# Shaping a nanobody against a blue copper domain protein

The starting design is a nanobody of 113 residues, modelled against a surface made mostly of loops on a blue (type 1) copper domain-containing protein from a Marinimicrobia bacterium. All structures and binding effects described here are computed, not measured.

Target sequence: MISHLEFKLKIFFYFLLIFLFSCDNDDNNDYINSDFIVNVGSYYYNPQHLEIELGQSVRWINSSGFHDVEITSGPISFYLDACSGSCVIGAYTFNQLGTYNYICSISNHAQQGMIGSITVVENIDN

Starting nanobody: DVQLVESGGGLVQPGGSLRLSCAASESISSLPLMAWYRQGPGEQRELVAVIQRSGSTYYADSVKGRFTISRDNAKNMVYLLMSNLRPEDTAVYYCNRNDNSPWGQGTQVTVSS

Backbone model:
């Protein structure tokens, strides 16, 4: 027999969690105000490996050369168009847990070590 | 895998024009990008031009303003229009996707000076 107190506490917890998640303001159009920056140059992503929380966003900023972002494995595949010189390659808001491995798909850049990863974990405030 | 066949190379005088073609064995409309590369005698293969699925293009500085990349998704073709050719454009030209896919035979372009 489930106690009515335990049931009320569980329902209250679900409503509280729903309100907390509803207040997240990250979305895919936060191109300028991303939570994290990955710096891009010849033949690097910095940081190369980045851990973020569910719902956070990443922006790739290019300083030189012609570089893109192609997800090669992960929960979802996406592609950010290459740009040349000082430019923003793109941004992405991550709404699925897991590790996204990516490369620069230009020429032989991946063979020269231009690879990276994003690991999306559960939010810290749980 | 998509198979790619390059054609349209040949011997041309300086200042001349050529159009290279790349025929794909299957649809290219879903690929993130298509590119042209070239390799001169004793040189490493270098990127020449890129066309992305969005339609945006990139050109190496050495060919900017002289070469134009385009594609025809209905025909599964990628083109490289080369104008005002120079002796330093002499190379074997290859098309490829955006990864480390196997290279084809390419098409020889020779600009005689």
């Amino acid at each position: 027999m489930i106690s009515h107190l335990e049931f009320k506490l569980k329902i209250f917890f679900y409503f509280l969690l729903i309100f907390l998640f509803s207040c997240d303001n990250d979305d895919n159009n936060d191109y300028i105000n991303s939570d994290f920056i990955v710096n891009v140059g010849s033949y690097y992503y910095n940081p190369q490996h980045l851990e973020i929380e569910l719902g956070q966003s990443v922006r790739w900023i290019n300083s030189s050369g012609f570089h893109d972002v192609e997800i090669t494995s992960g929960p979802i595949s996406f592609y950010l168009d290459a740009c040349s010189g000082s430019c923003v390659i793109g941004a992405y808001t991550f709404n699925q847990l897991g590790t996204y491995n990516y490369i620069c798909s230009i020429s032989n850049h991946a063979q020269q070590g231009m690879i990276g990863s994003i690991t999306v974990v559960e939010n810290i405030d749980n | 895998d998509v198979q790619l066949v390059e054609s349209g190379g040949g011997l041309v005088q300086p200042g001349g024009s050529l159009r290279l073609s790349c025929a794909a064995s299957e649809s290219i409309s879903s690929l993130p990008l298509m590119a042209w590369y070239r390799q001169g005698p004793g040189e490493q293969r270098e990127l020449v031009a890129v066309i992305q699925r969005s339609g945006s293009t990139y050109y190496a500085d050495s060919v900017k303003g002289r070469f134009t990349i385009s594609r025809d998704n209905a025909k599964n073709m990628v083109y490289l229009l080369m104008s005002n050719l120079r002796p330093e454009d002499t190379a074997v030209y290859y098309c490829n996707r955006n990864d480390n896919s196997p290279w084809g035979q390419g098409t020889q372009v020779t600009v005689s000076s």

Numbering runs sequentially along each chain and follows no antibody scheme. In the nanobody's second binding loop, CDR2, Gln52 hydrogen-bonds to target Tyr79 and Ala82, and Ser54 to target Asp81. Binder Leu47, Val50 and Tyr58 gather around target Phe66. From CDR3, Asn98 hydrogen-bonds to target Glu70 and Ser105, and Asn100 to target Gln111. Pro32 of CDR1 rests on target Tyr79, and framework Tyr37 on target Ser107.

## Trial 1

Problem: Binder Gln52 touches target Tyr79, Asp81 and Ala82, while binder Asn98 and Asn100 bond to target Glu70, Ser105 and Gln111. What do Q52L, N98S and N100T do together?

Solution: They are expected to hurt greatly, and no reliable binding pose emerges. Leucine cannot make glutamine's side-chain hydrogen bonds, and the shorter CDR3 residues may not reach their partners, but no single swap can be blamed.

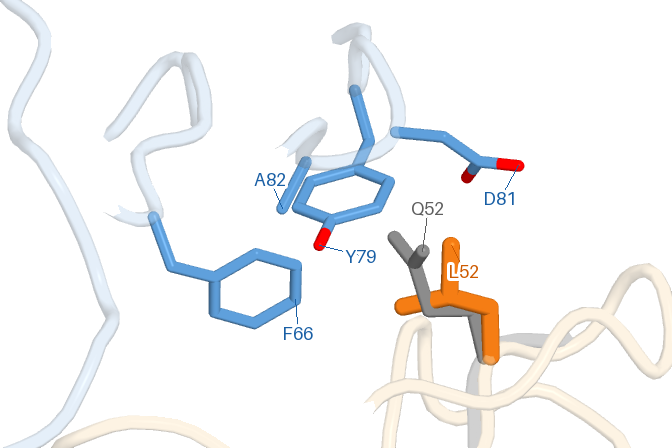
Q52L overlaid on the parent's pose, with the old side chain gray, the new one orange, and target Phe66, Tyr79, Asp81 and Ala82 blue. Each close-up shows one of several predicted models, with close polar atoms joined by dashes; only those that persist from model to model count as bonds in the text.

## Trial 2

Problem: Binder Gln52 bonds to target Tyr79 and Ala82, Ser56 grazes target Asp81, and Tyr58 lies against target Phe66 and Ser84. How do Q52R, S56N and Y58F fare?

Solution: The combination is computed to be strongly unfavorable, leaving the nanobody's placement uncertain. Arginine may be too long for glutamine's niche, though the other swaps could contribute.

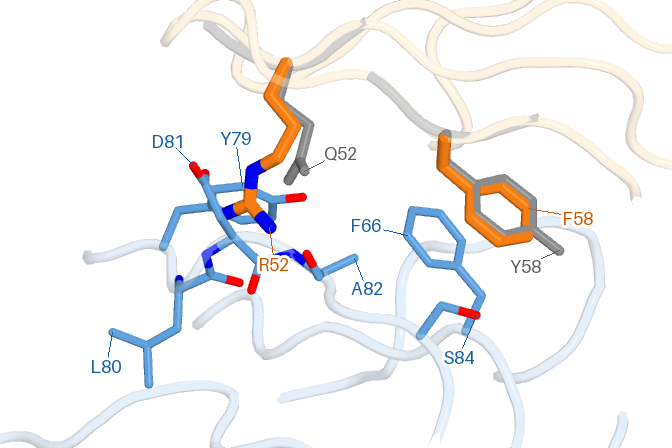
Q52R and Y58F overlaid on the parent's pose, near target Phe66, Tyr79, Asp81 and Ser84.

## Trial 3

Problem: Binder Gln52 hydrogen-bonds to target Tyr79 and the backbone of target Ala82. What does Q52Y do alone?

Solution: It is expected to hurt badly. No trustworthy pose is found, perhaps because a rigid ring cannot reproduce the bonding geometry of a slender, flexible amide.

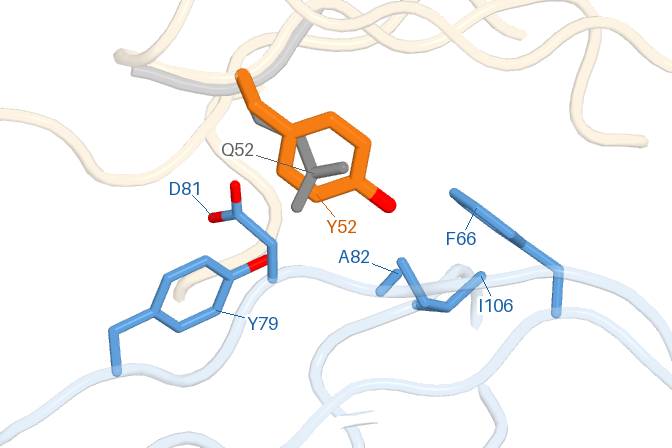
Q52Y overlaid on the parent's pose, among target Phe66, Tyr79, Asp81, Ala82 and Ile106.

## Trial 4

Problem: Binder Tyr58 leans on target Phe66 and Ser84. What follows from Y58D?

Solution: The swap is computed to be highly unfavorable, and the binding mode becomes unclear. Aspartate probably fails to cover the phenylalanine ring, and it brings negative charge toward an already acidic site.

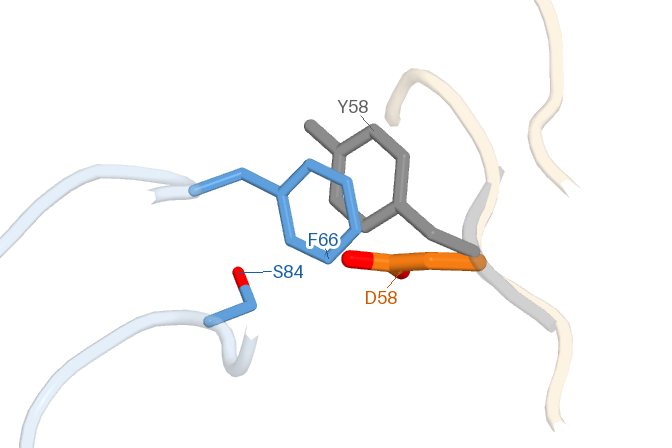
Y58D overlaid on the parent's pose, beside target Phe66 and Ser84.

## Trial 5

Problem: Binder Asn98 hydrogen-bonds to target Glu70 and Ser105. How does N98Y change things?

Solution: It is expected to hurt severely, with no dependable placement on the target. Tyrosine may be too bulky for this polar spot.

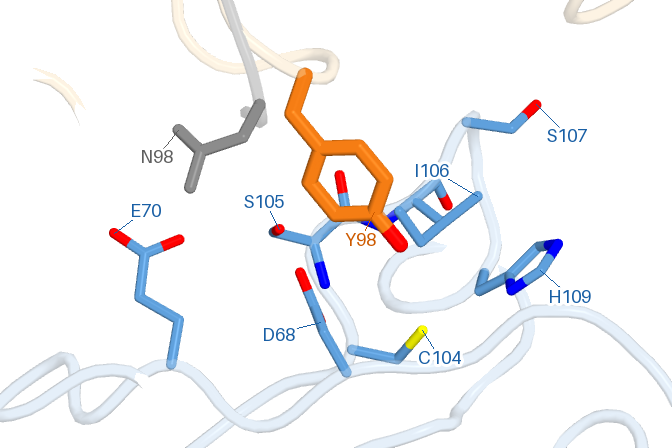
N98Y overlaid on the parent's pose, near target Asp68, Glu70, Ser105 and Ser107.

## Trial 6

Problem: Binder Ser54 bonds to target Asp81, Asn98 to target Glu70 and Ser105, and Asn100 to target Gln111. What comes of S54H, N98T and N100S?

Solution: Together they are computed to be unfavorable, and the pose is uncertain. All three new residues can hydrogen-bond, so reach and shape may matter beyond polarity, although their effects cannot be separated.

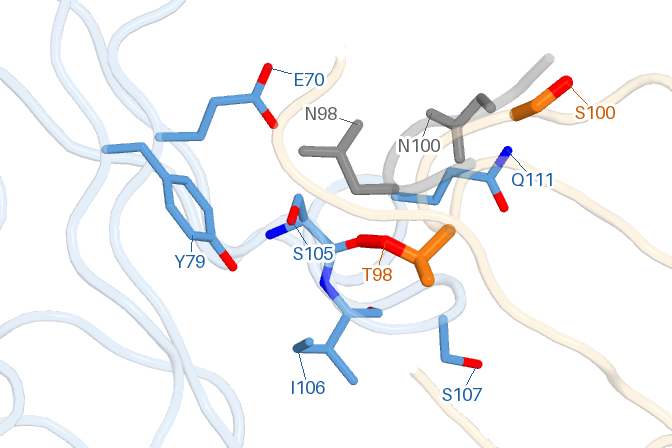
N98T and N100S with target Glu70, Ser105, Ser107 and Gln111.

## Trial 7

Problem: Binder Gln52 and Ser54 engage target Tyr79, Asp81 and Ala82, and binder Asn100 engages target Gln111. What about Q52V, S54R and N100T?

Solution: This set is expected to hurt greatly and yields no convincing pose. Losing Gln52 is a plausible cause, as in Trial 3, but is not isolated here. The starting design remains the parent sequence.

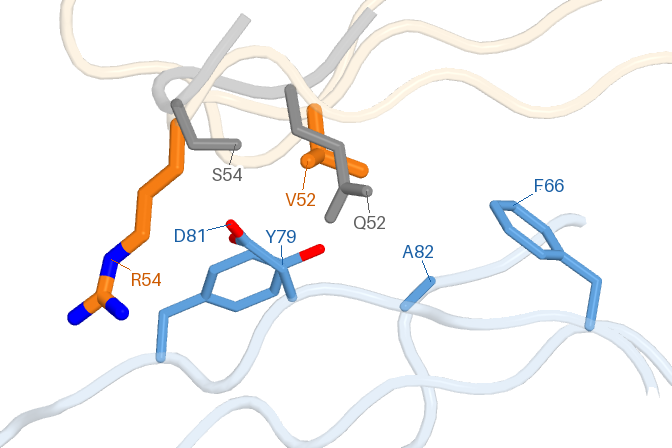
Q52V and S54R with target Phe66, Tyr79, Asp81 and Ala82.

## Trial 8

Problem: Leu33 in CDR1 only brushes target Asp68, Tyr79, Ser105 and Ile106. What does L33H do?

Solution: It is expected to help, and it joins the parent sequence. His33 settles against target Ser105, suggesting that a polar ring suits this largely polar patch better than leucine does.

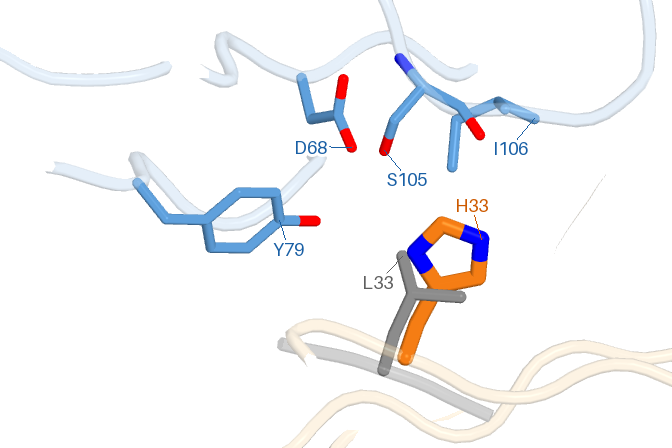
L33H with target Asp68, Tyr79, Ser105 and Ile106.

## Trial 9

Problem: Binder Val50 sits against target Phe66. How does V50I fare?

Solution: It is computed to be unfavorable. Ile50 keeps that contact and also reaches target Ile106, so lost packing does not explain the result. The extra carbon may crowd a snug fit.

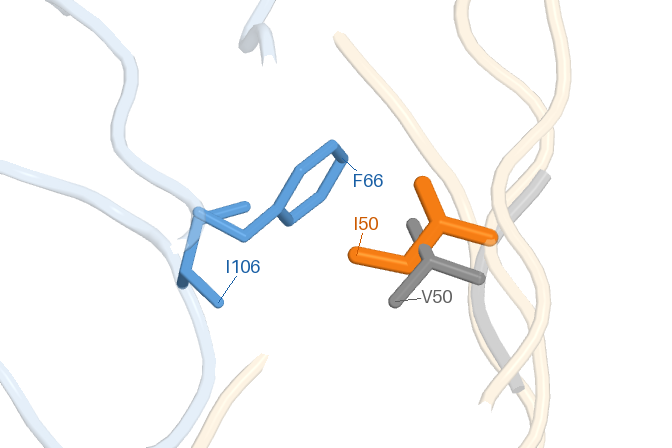
V50I beside target Phe66 and Ile106.

## Trial 10

Problem: Binder Ser54 hydrogen-bonds to target Asp81. What is the effect of S54A?

Solution: The swap is expected to hurt. Ala54 makes no lasting target contact, and the likely cost is the hydroxyl that pairs with the aspartate.

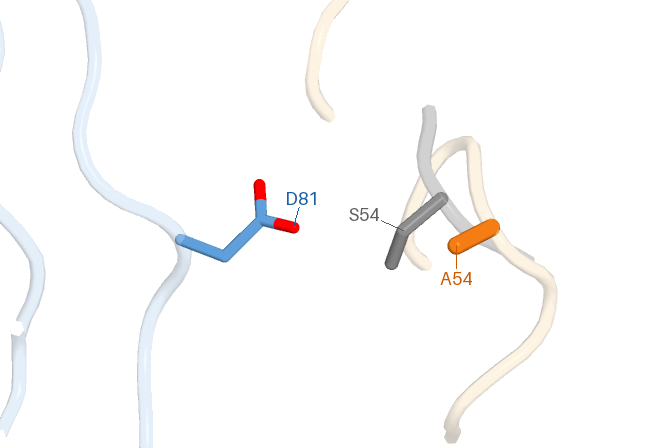
S54A beside target Asp81.

## Trial 11

Problem: Asp99 in CDR3 lies against target Ser107 and Asn108, and its backbone hydrogen-bonds to target Ser107 and Gln111. What happens with D99W?

Solution: It is computed to be favorable and is carried forward. Trp99 spreads over target Ser107, Asn108 and Gln111. Binder Arg97 loses a salt bridge to target Glu70, and binder Asn98 loses its bond to the target Ser105 backbone and its contact with target Ser107. The broad ring, perhaps aided by removing a negative charge, seems to outweigh these losses.

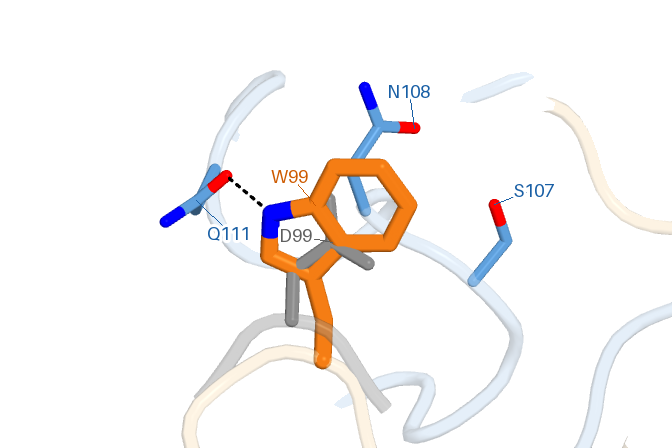
D99W with target Ser107, Asn108 and Gln111.

## Trial 12

Problem: Ser30 in CDR1 has no persistent contact with the target. What does S30K do?

Solution: It is expected to hurt considerably. Lys30 finds no steady partner either, while binder Tyr58 loses contact with target Ser84. The contacts do not explain so large an effect.

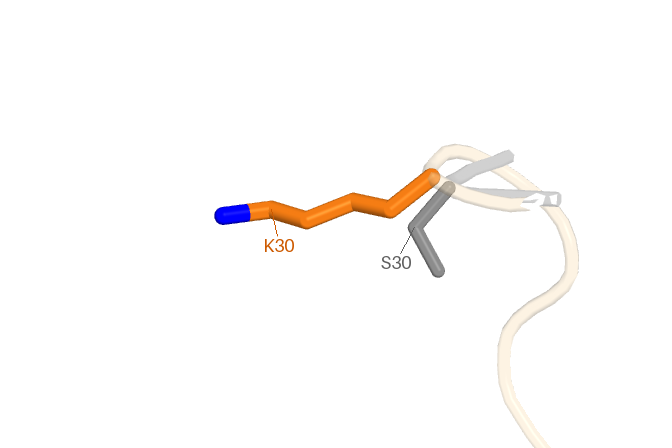
S30K, with no target residue close enough to draw.

## Trial 13

Problem: Binder Val50 still rests on target Phe66. How does V50I behave now that the parent sequence carries Trp99?

Solution: Again it is computed to be unfavorable. Ile50 touches target Phe66 and Ile106, and binder Tyr58 parts from target Ser84, suggesting that the added bulk nudges its neighbors.

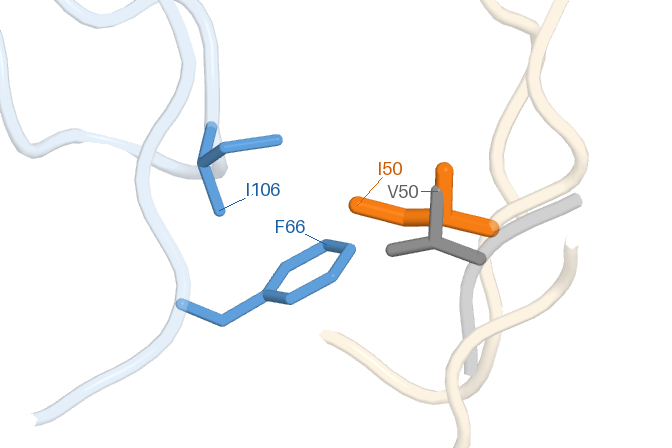
V50I with target Phe66 and Ile106.

## Trial 14

Problem: Binder Ser30 has no steady partner, Pro32 rests on target Tyr79, and Ser54 bonds to target Asp81. What do S30K, P32H and S54T do together?

Solution: They are expected to help, and all three enter the parent sequence. His32 contacts target Glu70 as well as Tyr79, Lys30 stays unengaged, and Thr54 only grazes target Asp81. Binder Gln52 trades contact with target Asp81 for target Phe66. Histidine beside an acidic residue is a plausible benefit, but no swap is isolated, and Lys30's earlier result suggests that context matters.

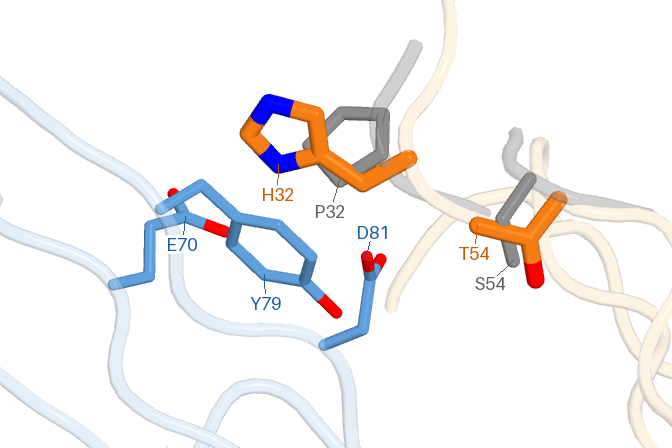
P32H and S54T with target Glu70, Tyr79 and Asp81.

## Trial 15

Problem: Binder Val50 meets target Phe66, while Thr54 skims target Asp81 and Asn98 skims target Ser105. What results from V50I, T54R and N98I?

Solution: The trio is computed to be strongly unfavorable. Ile50 adds contact with target Ile106, but Arg54 and Ile98 hardly reach the target. Binder His33 loses its hydrogen bond to target Ser105 and its contact with target Ile106, and binder Gln52 leaves target Phe66. Ile50 may displace these neighbors, though any of the swaps could contribute.

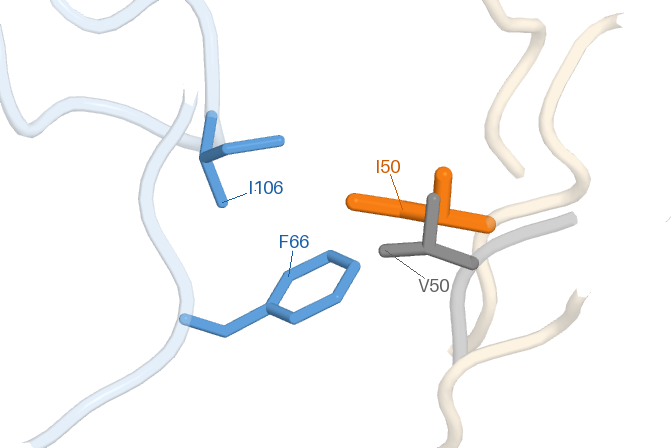
V50I next to target Phe66 and Ile106.

## Trial 16

Problem: Binder Arg97 now has no stable target contact. What does R97A do?

Solution: It is computed to be roughly neutral, and the parent sequence stays as it is. Ala97 is likewise unengaged, so this side chain probably contributes little here.

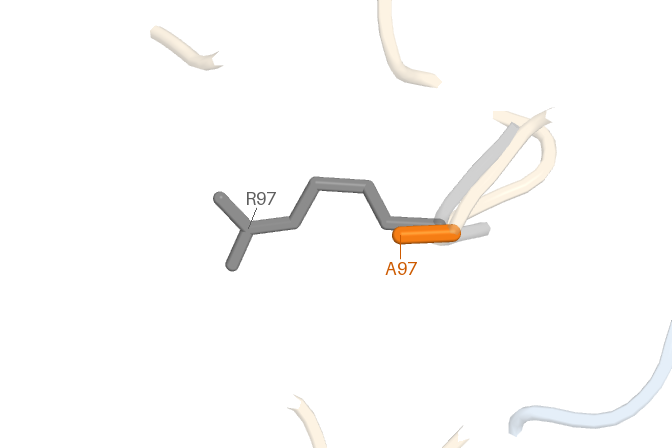
R97A, with no target residue close enough to draw.

## What the target wants

The best design comes from Trial 14 and carries S30K, P32H, L33H, S54T and D99W. It is predicted to be far better than the start, with a confidently modelled interface.

Final nanobody: DVQLVESGGGLVQPGGSLRLSCAASESISKLHHMAWYRQGPGEQRELVAVIQRTGSTYYADSVKGRFTISRDNAKNMVYLLMSNLRPEDTAVYYCNRNWNSPWGQGTQVTVSS

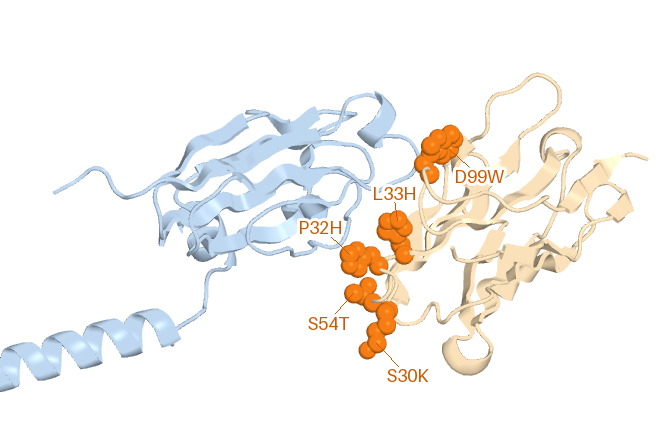
The final complex, with the target pale blue, the binder pale orange, and side chains that differ from the start as orange spheres.

Around target Phe66, the predictions favor a compact valine at binder position 50, an aromatic tyrosine at 58, and glutamine at 52, which also bonds to the backbone of target Ala82. In CDR1 they favor polar rings: His33 at target Ser105 and Ile106 and, less certainly, His32 at target Glu70 and Tyr79. Over target Ser107, Asn108 and Gln111 they favor the binder's broad Trp99, accompanied by its Tyr37, Leu47 and Asn100. A small hydroxyl-bearing residue appears to suit binder position 54, and asparagine position 98.

The predictions argue against tyrosine at binder position 52 or 98, isoleucine at 50, alanine at 54, aspartate at 58, and lysine at 30 on its own. Every variant that replaces Gln52 or Asn98 fares worse, though most carry other swaps too. Added contact appears useful only where there is room for it.